Interviewer: A loop cysteine lies at the heart of this site on anaerobic nitric oxide reductase flavorubredoxin from Clostridiaceae. The binder is a nanobody, numbered sequentially rather than by an antibody scheme.

The target is: MDPAGYEVVPEAPSPIPSESATPMNTEMPTYVCTVCGYVYDPVAGDPDNGVDPGTPWEEVPSDWTCPLCGVGKDQFEQN

The starting binder is: QVQLVESGGGLVQAGDSLTLSCAASGRTSDIFNMGWFRQHPGKEREFVASIRIRDDETYYADSVKGRFTISRDDVKNMVYLQMNSLKPEDTAVYYCAATELIRYRNRVISEYYWGQGTQVTVSS

Folding the sequences together gives this model.
């Protein structure tokens, strides 16, 4: 009988705050253009239009537009 | 897979109208958007119009606003592009496109399906 294949952190709420790095593990979600279905993937960026690979959505310039259909960021939704 | 077949292209004169049709078949239940792109000779494909399946919201490229209208018939799995007031600059191969969003391990991947294209030629 083992206590379970995990440290019995007693369902303690998630680790505390000193894990500011934790929220950054996979924090670059994709966003989809709701007009045409183009997916902005931060890993790839949009380098032909000045958005380098690795750019999180929040750092994409506010005047950036979908490379396929030309709509602004306000037409995108987080996946 | 989704298969798309366009029809309705042809040769017309400036000022004429045409209606393009796109028939969708296969697994169409997860399509997010359908629409039209066009490709002028020697250029890359460009967006023309789309319709979002969840709410029928439409969007148009600036070059066609007021002249083109996209619509669909959900029962027949058809999408239409009504093209009015055609100009020589509208001459292109028109492609129907459908976009499926695939959720995989908390990520979303966009997959496009394309038709074979239909030629529209507008003479002066």
């Amino acid at each position: 009988m083992d206590p379970a294949g995990y440290e019995v952190v007693p369902e303690a709420p998630s680790p505390i705050p000193s894990e500011s790095a934790t929220p950054m593990n996979t924090e670059m979600p994709t966003y989809v253009c709701t007009v045409c279905g183009y997916v902005y993937d931060p890993v790839a960026g949009d380098p032909d239009n000045g958005v380098d690979p690795g750019t999180p959505w929040e750092e994409v310039p506010s005047d950036w537009t979908c490379p396929l259909c030309g709509v602004g960021k306000d037409q995108f939704e987080q996946n | 897979q989704v298969q798309l077949v366009e029809s309705g292209g042809g040769l017309v004169q400036a000022g004429d109208s045409l209606t393009l049709s796109c028939a969708a078949s296969g697994r169409t239940s997860d399509i997010f958007n359908m629409g039209w792109f066009r490709q002028h000779p020697g250029k890359e494909r460009e967006f023309v119009a789309s319709i979002r399946i969840r709410d029928d919201e439409t969007y148009y490229a600036d070059s066609v606003k007021g002249r083109f209208t996209i619509s669909r018939d959900d029962v027949k799995n058809m999408v239409y592009l009504q093209m009015n007031s055609l100009k020589p600059e509208d001459t292109a191969v028109y492609y129907c496109a459908a976009t499926e969003l695939i959720r995989y391990r908390n990520r979303v991947i966009s997959e496009y399906y394309w038709g074979q294209g239909t030629q529209v030629t507008v003479s002066s």

How do they meet?

Designer: That cysteine is target Cys36. Binder Asn33, Ser50, Thr99, Ser110 and Tyr112 hydrogen-bond to the target backbone from Thr34 to Tyr38. All structures and outcomes here are model predictions, untested by experiment.

Interviewer: Each candidate is built on the incumbent, the best design so far, and compared with it. What about Phe32 to Arg, Arg54 to Leu, Tyr59 to Val and Leu101 to Gln, across the three binding loops, or CDRs?

Designer: Predicted affinity falls. Position 32 leaves target Thr34 and Gly37, position 54 loses its salt bridge to target Glu77, and the shorter Val59 keeps target Val35 but not Val71. Position 101 moves from target Val32 to Val39. No single edit can be blamed.

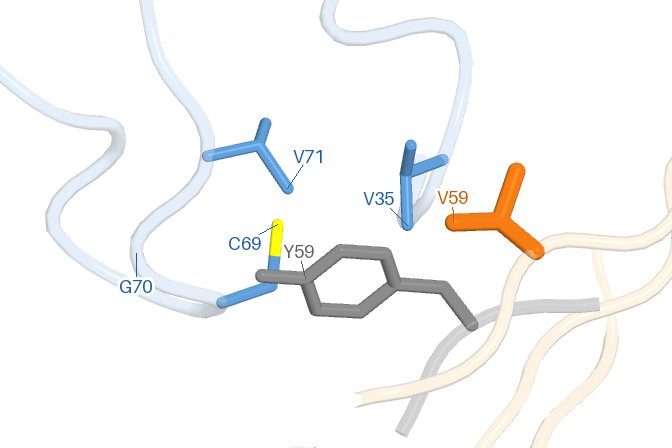
Tyr59 to Val near target Val35 and Val71, with the old side chain gray, the new one orange and target residues blue. In every panel, a dashed line is a polar contact in that particular model; the text counts only contacts that most of the models share.

Interviewer: Asn33 to Arg in CDR1, with Arg54 to Tyr in CDR2?

Designer: The pair is predicted to be severely damaging. The original residues bond to the target's Thr34 and Val35 backbone and to Glu77, respectively. The candidate cannot be placed reliably, so its contacts are unknown.

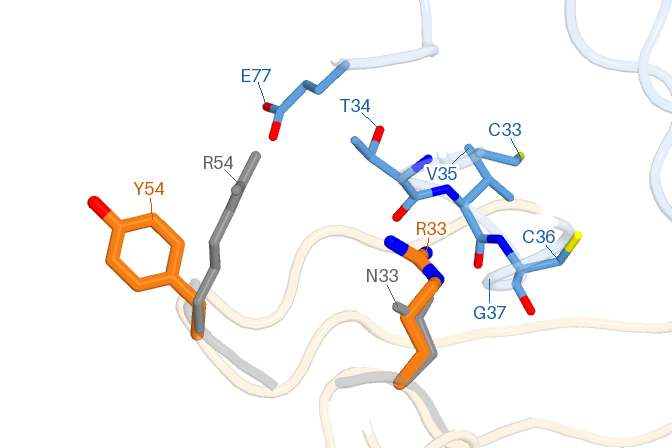
Asn33 to Arg and Arg54 to Tyr, laid onto the earlier pose near target Thr34, Val35 and Glu77.

Interviewer: Ile109 to Arg and Tyr112 to Phe, both in CDR3?

Designer: Predicted affinity rises, and both carry forward. Lacking the hydroxyl, Phe112 gives up backbone hydrogen bonds but lies against target Tyr38 as well as Gly37 and Leu68. Arg109 grazes target Val39, and binder Arg103 gains a bond to target Asn79. A nonpolar ring may suit this patch, though neither edit is isolated.

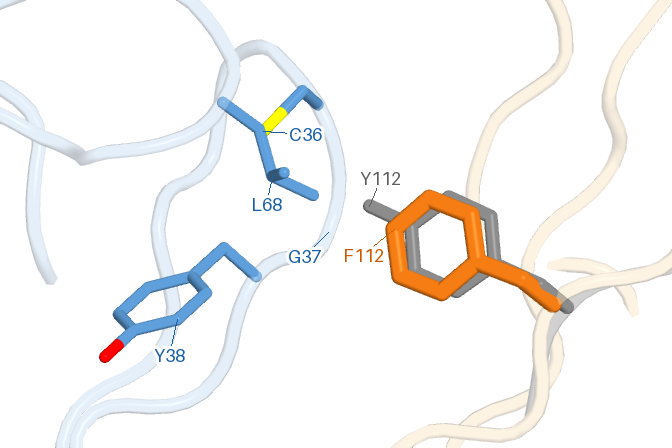
Tyr112 to Phe beside target Gly37, Tyr38 and Leu68.

Interviewer: Tyr59 to Trp in CDR2, plus Asn106 to Ser in CDR3?

Designer: They are predicted to weaken binding. The larger ring meets the same target residues, Val35 and Gln75, and Ser106 only brushes target Glu27. Binder Arg52 loses its bond to the target's Thr34 backbone, and Arg103 its bond to target Asn79.

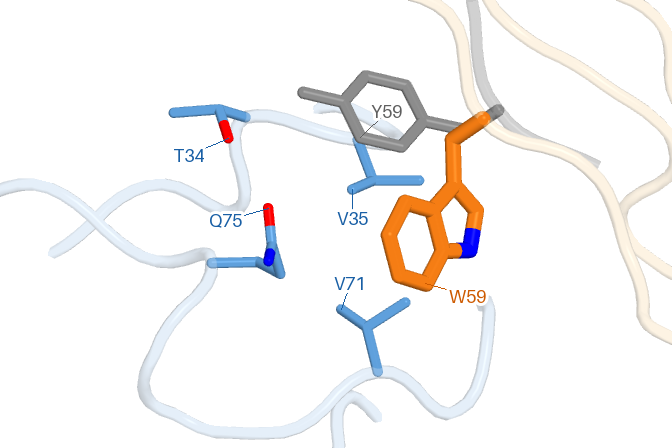
Tyr59 to Trp near target Val35 and Gln75.

Interviewer: What does Ile31 to Leu do alone in CDR1?

Designer: It is predicted to be advantageous and joins the incumbent. Neither side chain contacts the target consistently, and binder Arg103 loses its bond to target Asn79, so the contacts do not explain the gain.

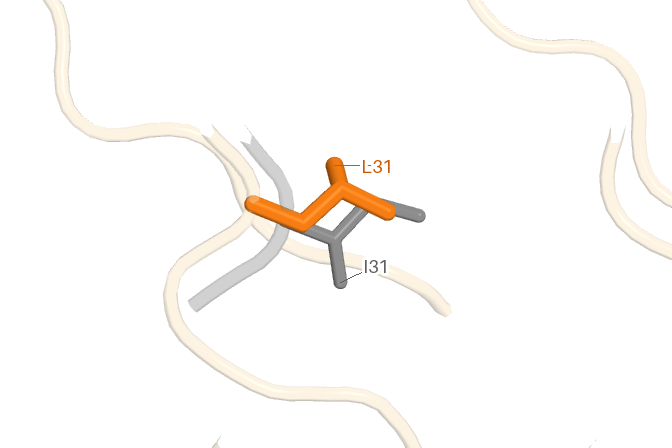
Ile31 to Leu, with no target residue close enough to draw.

Interviewer: And next door, Asp30 to Ser?

Designer: Predicted affinity is essentially unchanged, so the incumbent stays. Neither residue engages the target, although binder Arg52 stops resting against target Thr34.

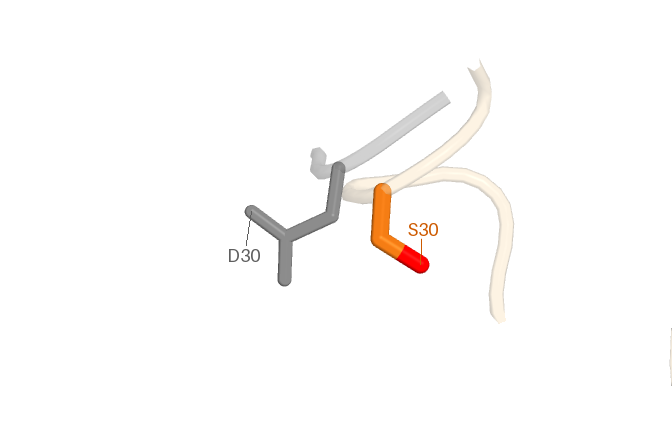
Asp30 to Ser, with no target residue within drawing range.

Interviewer: Val108 to Leu, in CDR3?

Designer: That is predicted to destabilize the complex. The longer leucine reaches target Val39 as well as Asn79, but binder Arg52 loses packing and a hydrogen bond with target Thr34. In this setting, that loss may outweigh the gain.

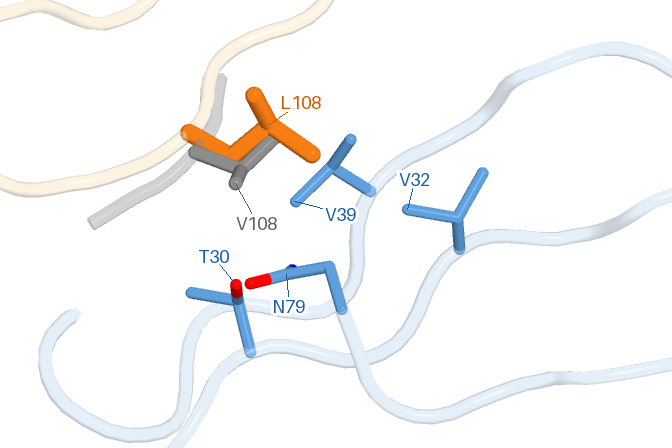
Val108 to Leu among target Val32, Val39 and Asn79.

Interviewer: What if Asp30 to Ser and Val108 to Leu come together?

Designer: Predicted affinity falls here too. Ser30 stays out of the interface and Leu108 again adds target Val39. Binder Arg52 suffers the same losses, and Arg54 loses its salt bridge to target Glu77.

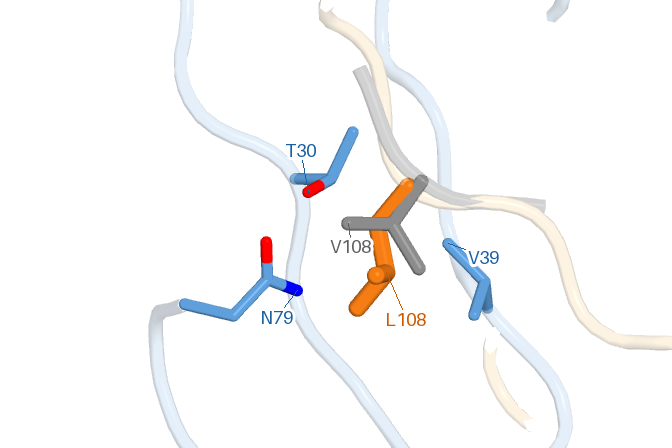
Val108 to Leu near target Thr30, Val39 and Asn79.

Interviewer: Across the CDRs, Phe32 to Tyr, Ser50 to Met, Thr99 to Asn and Arg109 to Tyr?

Designer: These are predicted to weaken binding greatly. The pose changes, and positions 50 and 99 lose their bonds to the target's Val35 and Cys36 backbone, with Asn99 bonding to that of Thr34 instead. Tyr32 hardly reaches the target, and Tyr109 has no lasting contact. Larger residues may fit poorly against this backbone.

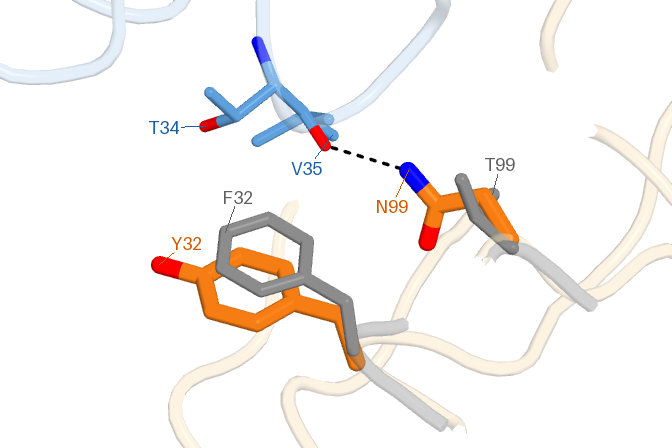
Phe32 to Tyr and Thr99 to Asn near target Thr34 and Val35, with the old binder laid onto the new pose.

Interviewer: Arg105 to Ile and Val108 to Asn, in CDR3?

Designer: The combination is predicted to be damaging. Asn108 adds hydrogen bonds to target Thr30 and Asn79, position 105 remains disengaged, and binder Arg52 loses packing against target Thr34. The new bonds may not repay the cost of stripping water from an amide.

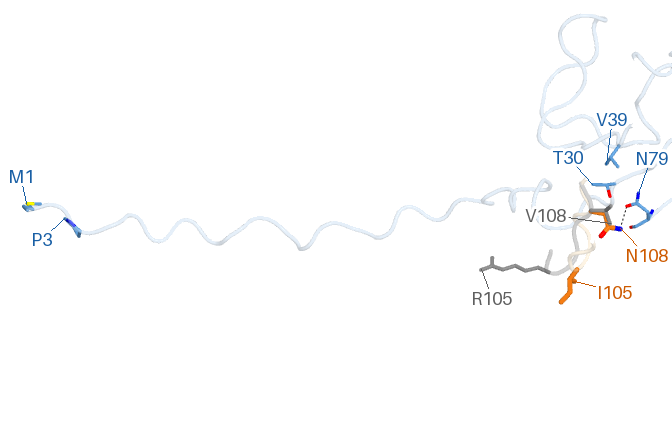
Val108 to Asn and Arg105 to Ile, with target Thr30, Val39 and Asn79.

Interviewer: Phe32 to Ile in CDR1, with Leu101 to Ile in CDR3?

Designer: Predicted affinity falls sharply. Ile101 still meets target Val32, but Ile32 only skims the surface where the ring covers target Val32, Thr34 and Gly37. Binder Arg107 also loses a salt bridge to target Asp41. Branching near the backbone may fit badly at either position.

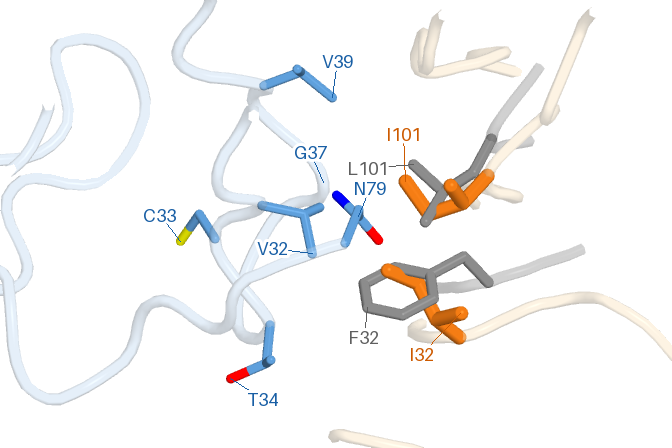
Phe32 to Ile and Leu101 to Ile near target Val32, Thr34 and Gly37.

Interviewer: Asn33 to Leu in CDR1 and Tyr59 to Lys in CDR2?

Designer: They are predicted to be tolerated, without displacing the incumbent. Leu33 keeps touching target Cys36 but loses the backbone bond to Val35, and binder Arg52 loses its bonds to target Thr34. Lys59 retains target Val35 and bonds to Gln75, perhaps compensating.

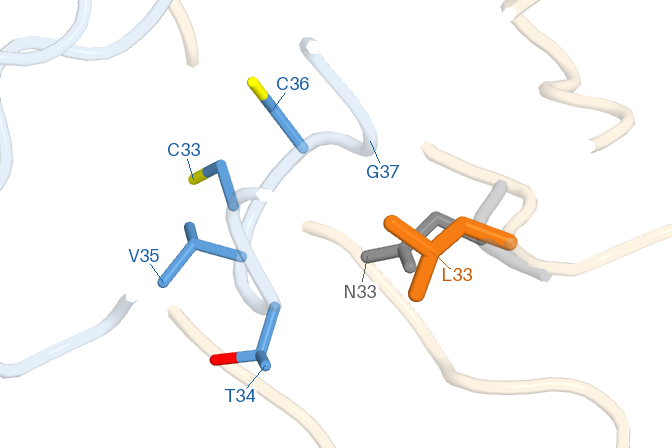
Asn33 to Leu beside target Val35 and Cys36.

Interviewer: Ile102 to Phe, in CDR3?

Designer: Predicted affinity holds about level, and the incumbent remains. Neither residue settles against the target, so the ring seems to add little.

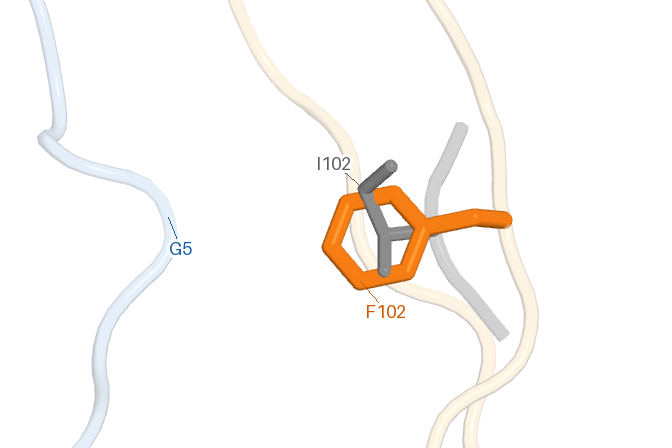
Ile102 to Phe near target Gly5, with the old binder laid onto the new pose.

Interviewer: Phe32 to Gln with Asn33 to Glu, in CDR1?

Designer: This is predicted to destabilize the complex severely. No reliable arrangement emerges to replace the ring's packing and the asparagine's backbone bond. A negative charge near target backbone carbonyls could be unfavorable, but that is conjecture.

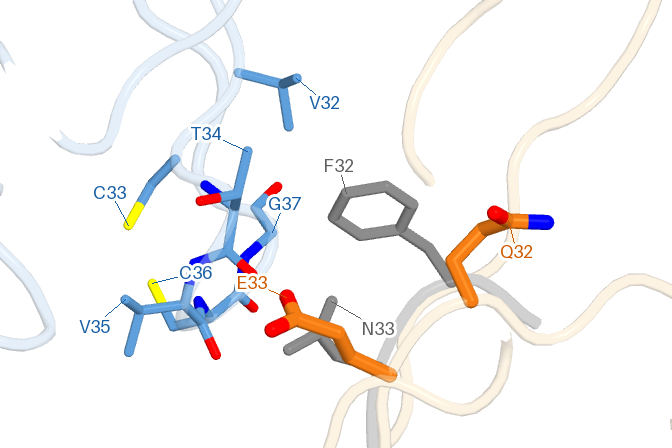
Phe32 to Gln and Asn33 to Glu, laid onto the earlier pose along target Val32 through Gly37.

Interviewer: Arg52 to Tyr in CDR2, with Arg105 to Ile in CDR3?

Designer: Predicted affinity falls steeply. Arg52 lies against target Thr34 and hydrogen-bonds to it, whereas tyrosine scarcely reaches it. Binder Arg54 also loses target Glu77. Position 105 has no stable contact either way, making position 52 the likelier cause.

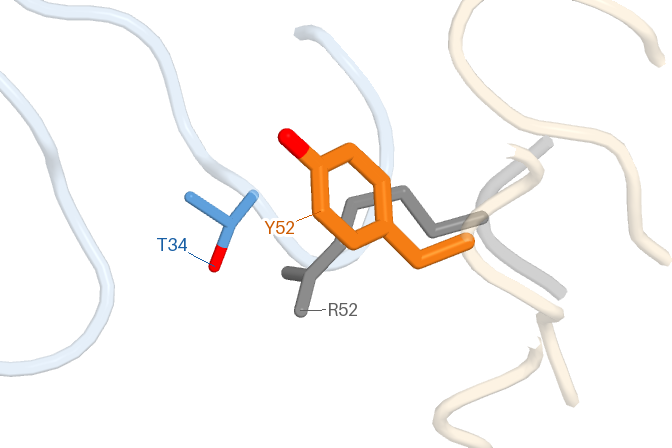
Arg52 to Tyr beside target Thr34.

Interviewer: Thr99 to Ser and Phe112 to Trp, in CDR3?

Designer: The pair is predicted to be tolerated, but is not carried forward. Serine preserves a hydroxyl and the bond to the target's Cys36 backbone. Tryptophan keeps target Gly37 and Leu68 while trading Tyr38 for Cys36.

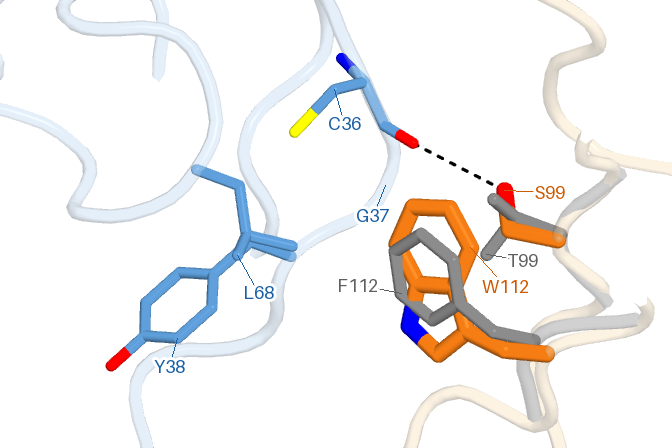
Thr99 to Ser and Phe112 to Trp near target Cys36 and Leu68, with the old binder laid onto the new pose.

Interviewer: Phe32 to Ser in CDR1, with Ile102 to Phe, Arg103 to Tyr and Val108 to Leu in CDR3?

Designer: Together they are predicted to strengthen binding, and all are kept. Tyr103 hydrogen-bonds to target Asn79, which the arginine only brushes, and Leu108 adds target Val39. Ser32 gives up the ring's packing, and Phe102 stays disengaged. Leu108 alone is predicted to be damaging and Phe102 neutral, so the gain presumably depends on the other edits or the combination.

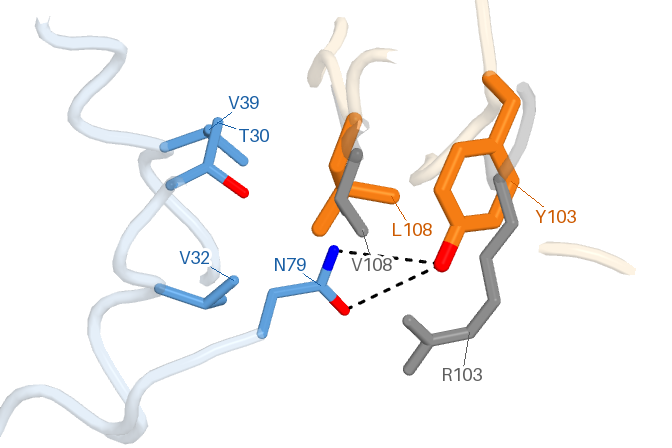
Val108 to Leu and Arg103 to Tyr near target Val39 and Asn79.

Interviewer: Which design is best overall?

Designer: That one, with predicted affinity far above the start. It carries Leu31, Ser32, Phe102, Tyr103, Leu108, Arg109 and Phe112: QVQLVESGGGLVQAGDSLTLSCAASGRTSDLSNMGWFRQHPGKEREFVASIRIRDDETYYADSVKGRFTISRDDVKNMVYLQMNSLKPEDTAVYYCAATELFYYRNRLRSEFYWGQGTQVTVSS

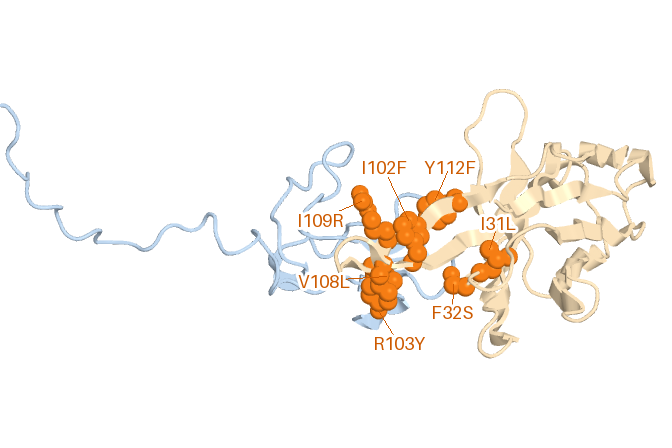
The final complex, with the target pale blue, the binder pale orange and side chains that differ from the start as orange spheres.

Interviewer: What does this target want from a binder?

Designer: The predictions favor compact polar residues at binder positions 33, 50, 99 and 110, bonding to the backbone around target Cys36. Aromatics surround them: framework Phe37, Phe47 and Trp114, with Tyr59 and Phe112, cover target Val35, Tyr38, Leu68 and Cys69. Arginines at 52, 54 and 107 pair with target Glu77 and Asp41, while binder Tyr103 and Leu108 meet target Asn79.

The predictions disfavor candidates that put a charge at 33, enlarge 50 and 99, or replace Arg52 or Arg54, though that evidence comes from combined edits. Ser32 and Leu108 are favored only within their combination, so avoid assuming that an edit transfers alone, or that extra contacts raise predicted affinity.